Substitutions in a nanobody against a bacterial nuclear transport factor 2 family protein

Target sequence: MNDNEMSNLITSYIEAYNDFDVEGMLRLLHEKVVFRNISNGVVDTETKGIEEFRMLAEQSAKLFAQRRQTIKEMTIDGDRAEIEIDYVGTPAIDLPNGLKAGETIRLGGKSIFYVKNGKIIVLEDHS

Starting nanobody, numbered sequentially along the chain: QVQLVESGGGLVQPGRSLRLSCAASGYLSNFPYMAWYRQAPGKQRELVASIIIYNITLYADSVKGRFTISRDNGKNTVYLQMNSLKPEDTAVYYCNVGLEEYWGQGTQVTVSS

All structures and outcomes here come from computer predictions, and none was measured in the lab.

Round 1 paired I52L in CDR2 with L99V in CDR3, and the pair was predicted to be tolerated, with no real gain. The pose shifted, and position 52 traded target Leu95 for Leu63. The shorter Val99 only grazed target Leu63, whereas leucine had also reached Lys62 and Ile93. Gains and losses may have cancelled, and the starting design remained the baseline.

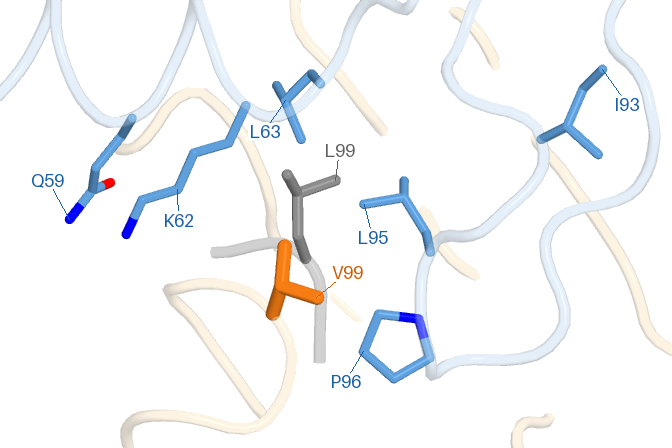
L99V near target Lys62, Leu63 and Ile93, with the old side chain gray, the new one orange and the target's residues blue. In every panel, a dashed line is a polar contact in that particular model; only those that persist from model to model count as bonds in the text.

Round 2 tried Y33M in CDR1, which gave a poorer predicted binder. Tyr33 had rested against target Leu63 and Ile93. With methionine the nanobody could not be placed reliably, so there were no new contacts to interpret, and the substitution was dropped.

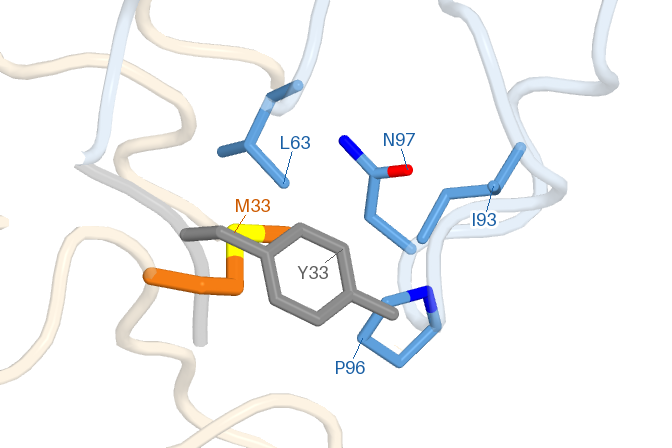
Y33M with target Leu63, Ile93, Pro96 and Asn97.

In round 3, N30R in CDR1 was predicted to stabilize the complex. Asn30 had leaned on target Met55, while arginine brushed Glu46, Thr47, Glu52 and Leu56. A positive charge plausibly suits those glutamates, although no salt bridge appeared. Binder Ser29 also gained a backbone-to-backbone hydrogen bond with target Glu46. Arg30 joined the baseline.

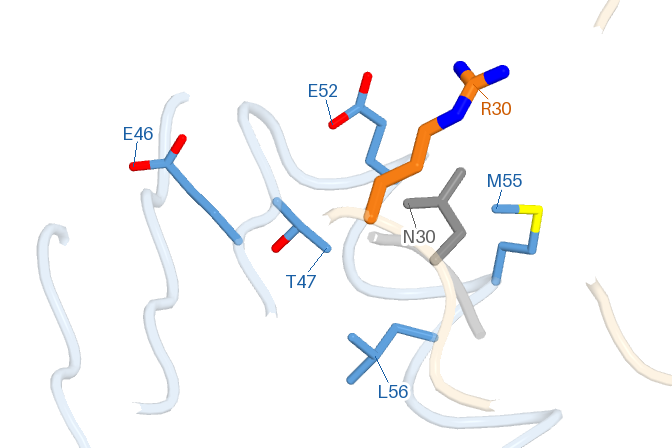
N30R among target Glu46, Thr47, Glu52, Met55 and Leu56.

G98N in CDR3, tested in round 4, made the nanobody less likely to bind, by the model. The Gly98 backbone had hydrogen-bonded to target Gln59, and asparagine simply lay against that residue. Losing the bond may have been the cost in this setting. Glycine stayed.

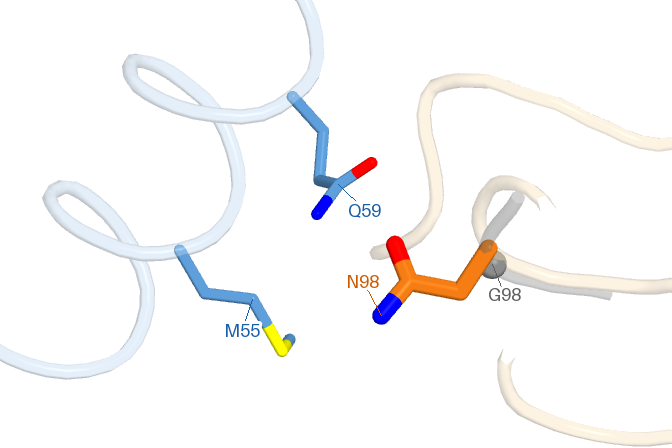
G98N beside target Met55 and Gln59.

Round 5 returned to Y33M, now alongside Arg30, and it was predicted to be advantageous. Methionine kept tyrosine's contact with target Leu63 but lost Ile93, so the contacts did not explain the gain. Since only position 30 differed from round 2, the effect evidently depended on the rest of the loop. Met33 was carried forward.

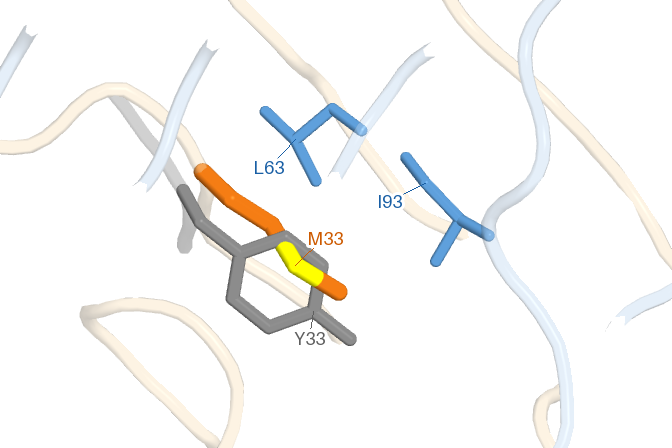
Y33M next to target Leu63 and Ile93.

Round 6 introduced G98R, which was predicted to be severely damaging. Glycine had sat at the edge of target Gln59, and the arginine variant had no dependable binding geometry. A long, charged side chain may not fit there. The baseline stood.

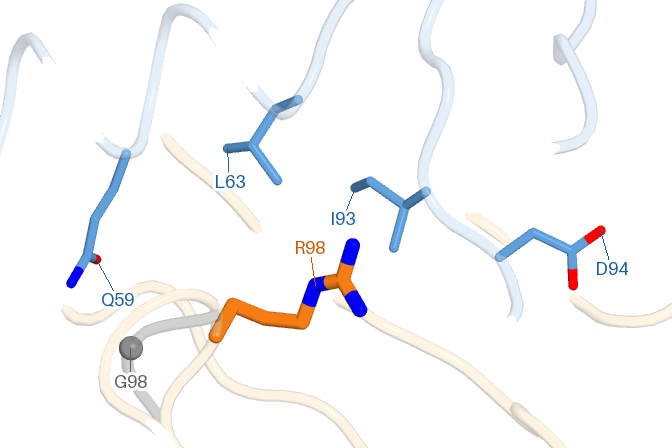
G98R laid onto the earlier design's pose, with target Gln59, Leu63, Ile93 and Asp94.

Round 7 combined R30Y with I53Y in CDR2 and produced a much poorer predicted binder, with no trustworthy pose. The pair removed the positive charge near target Glu46 and Glu52 and put a larger, more polar ring where Ile53 had met target Phe35 and Phe64. Either could have been responsible, and neither was kept.

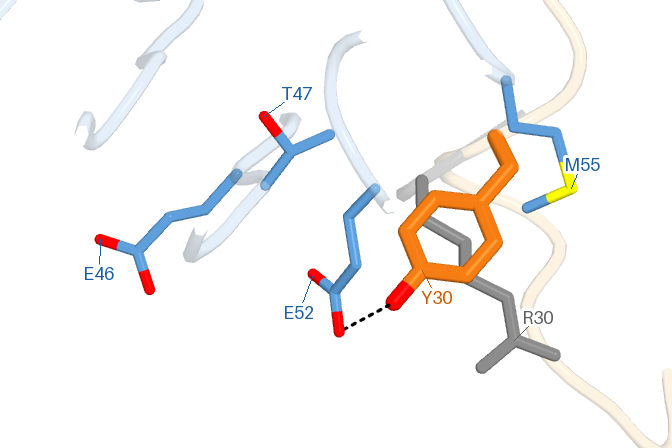
R30Y near target Glu46, Thr47, Glu52 and Met55.

For round 8 the substitution was G98A, and it was predicted to be tolerated, scarcely changing the result. Alanine made a backbone hydrogen bond to target Gln59, which glycine had only skimmed in this baseline. A methyl group apparently fitted, but the bond brought no clear benefit, so Gly98 remained.

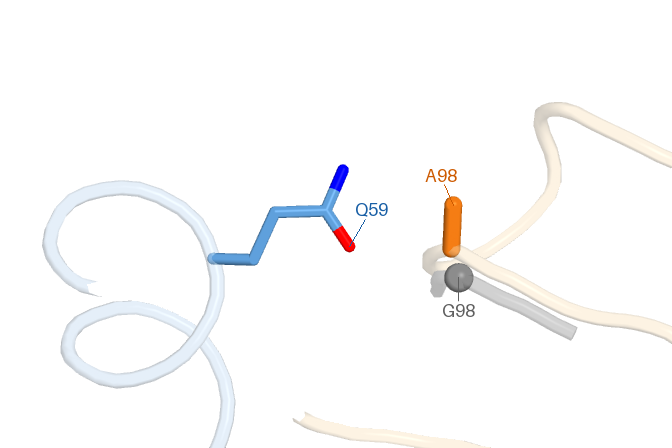
G98A beside target Gln59.

In round 9, P32I in CDR1 was predicted to destabilize the complex substantially. Proline had contacted target Leu56, Gln59 and Leu63. Isoleucine swapped Leu63 for Ser60 and added a backbone hydrogen bond to Gln59. However, binder Met33, Leu47 and Ile52 lost target Leu63, Ile93 and Phe64, respectively. The branched side chain may have pushed the nanobody off this hydrophobic patch, and it was discarded.

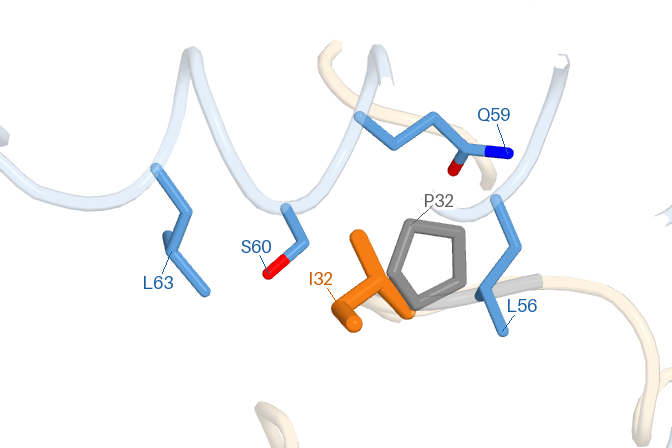
P32I against target Leu56, Gln59, Ser60 and Leu63.

Round 10 made N55S in CDR2, leaving the nanobody less likely to bind, by the model. Asparagine had lightly touched target Ser39 and Asp44, whereas serine hydrogen-bonded to Asp44 through both backbone and side chain. Those contacts did not account for the decline. Asn55 was retained.

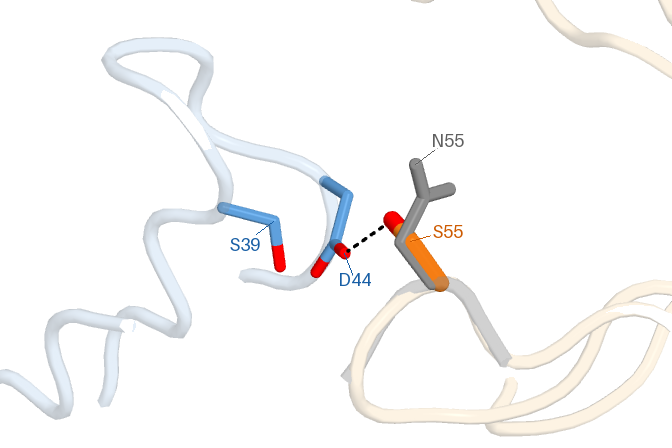
N55S with target Ser39 and Asp44.

S29P in CDR1 came in round 11 and was predicted to be highly damaging, leaving the pose unresolved. Ser29 had formed the backbone hydrogen bond with target Glu46. Proline lacks an amide hydrogen and restricts the backbone, either of which could spoil that pairing. Serine stayed.

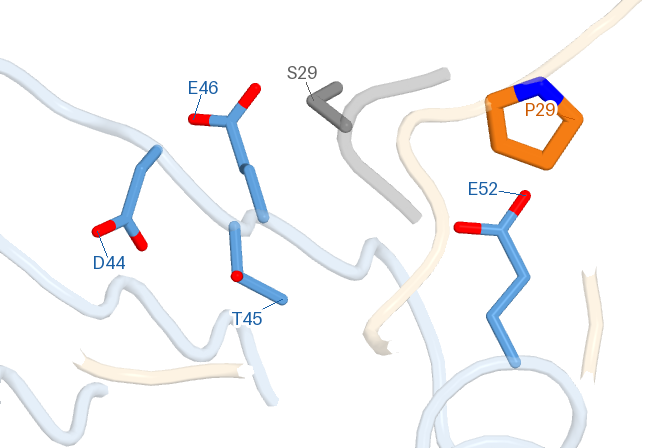
S29P laid onto the earlier design's pose, near target Asp44, Thr45, Glu46 and Glu52.

Round 12 brought P32A and G98N together, yielding a better predicted binder. Ala32 gave up proline's contacts with target Leu56 and Leu63 but kept Gln59, which Asn98 now met more fully than glycine had. Binder Leu99 gained a backbone hydrogen bond to the same glutamine, and framework Tyr37 reached target Leu95. G98N had fared poorly in round 4, so perhaps Ala32 or Met33 helped accommodate it. Neither substitution could take sole credit, and both entered the baseline.

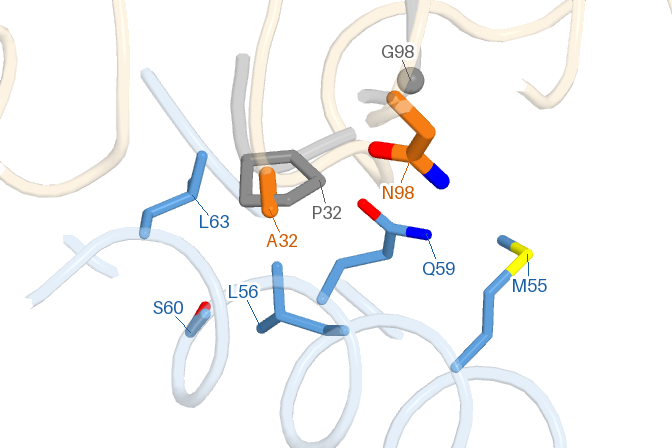
P32A and G98N around target Met55, Leu56, Gln59, Ser60 and Leu63.

With F31Q in CDR1, round 13 made binding far less likely, by the model. Phe31 had lain against target Met55, and the glutamine variant gave no credible arrangement. A polar amide probably could not replace the ring, whether against methionine or in supporting the loop. Phenylalanine was kept.

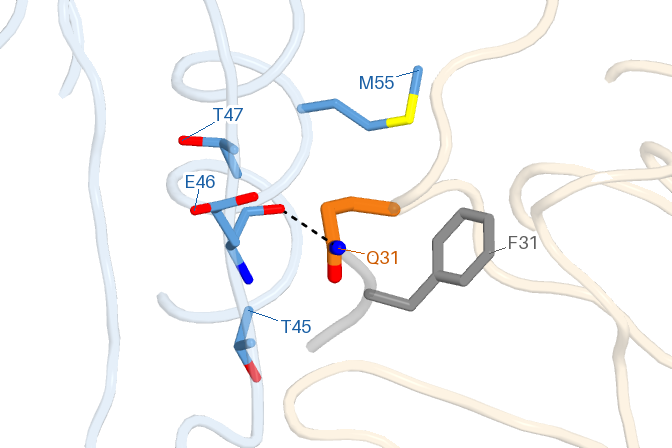
F31Q near target Thr45, Glu46, Thr47 and Met55.

Round 14 tested A32P with M34L, both in CDR1, and the pair was predicted to destabilize the complex sharply. Proline regained target Leu56, but binder Phe31, Tyr37 and Asn98 lost target Met55, Leu95 and Gln59, respectively. Neither residue at position 34 touched the target consistently. Proline may have been incompatible with Asn98, as round 4 also suggested, or Leu34 may have disturbed the nanobody internally. Both were rejected.

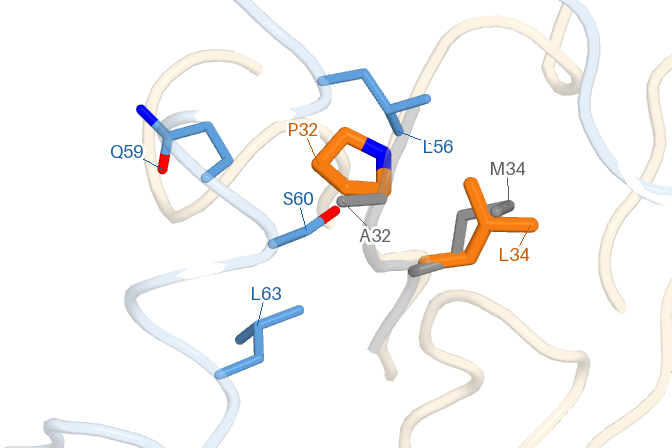
A32P and M34L with target Leu56, Gln59, Ser60 and Leu63.

In round 15, Y27D and R30K in CDR1 were together predicted to be advantageous. Tyr27 had been in faint contact with target Glu46, and aspartate had no lasting partner. Lys30 replaced arginine's scattered light contacts with a salt bridge to target Glu52. Binder Tyr54 gained a hydrogen bond to target Gln69, though binder Phe31 left target Met55. The salt bridge was an appealing explanation, but neither substitution was tested alone. This became the baseline.

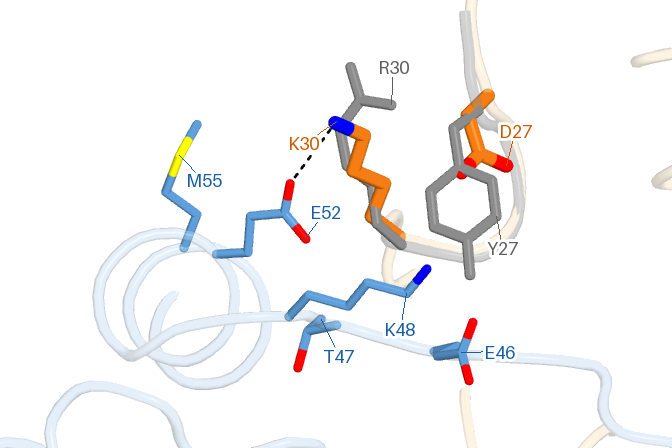
R30K and Y27D near target Glu46, Thr47, Lys48, Glu52 and Met55.

Round 16 combined M33H and I52L, giving a poorer predicted binder. In the baseline, Met33 covered target Leu63 and Ile93, while Ile52 reached those residues plus Phe64 and Pro91. Both replacements kept only Leu63, and the hydrogen bonds to target Gln69 from Tyr54 and to Gln59 from Leu99 disappeared. Thinner hydrophobic coverage was a likely cause, and the baseline was unchanged.

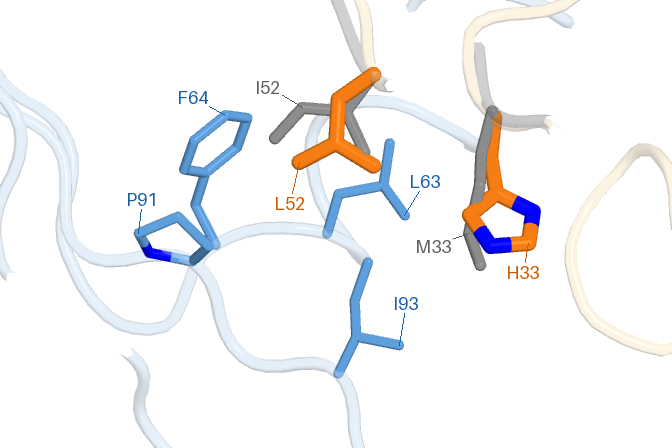
I52L and M33H against target Leu63, Phe64, Pro91 and Ile93.

The best design overall came from round 15 and carried Y27D, N30K, P32A, Y33M and G98N. It was a far better predicted binder than the start, with a confidently modelled interface.

Final nanobody: QVQLVESGGGLVQPGRSLRLSCAASGDLSKFAMMAWYRQAPGKQRELVASIIIYNITLYADSVKGRFTISRDNGKNTVYLQMNSLKPEDTAVYYCNVNLEEYWGQGTQVTVSS

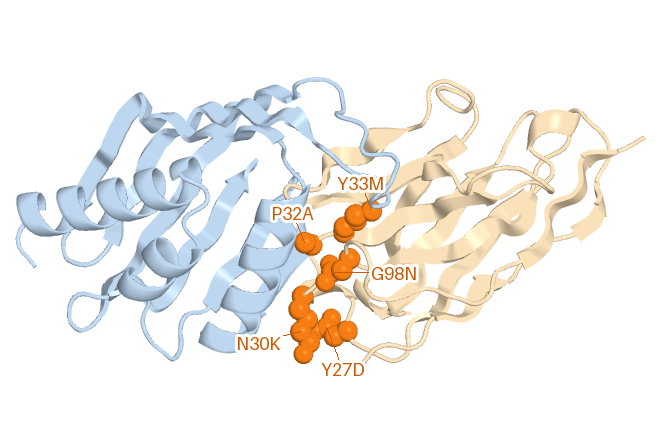
The final complex, with the target pale blue, the nanobody pale orange and side chains that differ from the start as orange spheres.

For this target, the predictions favor nonpolar side chains, here binder Met33, Leu47, Ile52, Ile53 and Leu58, over the patch formed by target Leu63, Phe64, Pro91 and Ile93. They favor a positive residue at binder position 30 near target Glu52, with Ser29 holding the backbone of target Glu46 and Phe31 preserved. Around target Gln59, the preferred combination was a small Ala32 with Asn98, supported by hydrogen bonds from binder Leu99 and Glu101. Binder Tyr54, bonded to target Tyr17 and Gln69, and framework Arg71, paired with target Asp44, also lined the final interface but were never varied.

The predictions disfavor proline at binder position 29, glutamine at 31, isoleucine at 32, serine at 55 and arginine at 98. Extra hydrogen bonds did not guarantee a gain, and choices at 33 and 98 depended on the surrounding substitutions.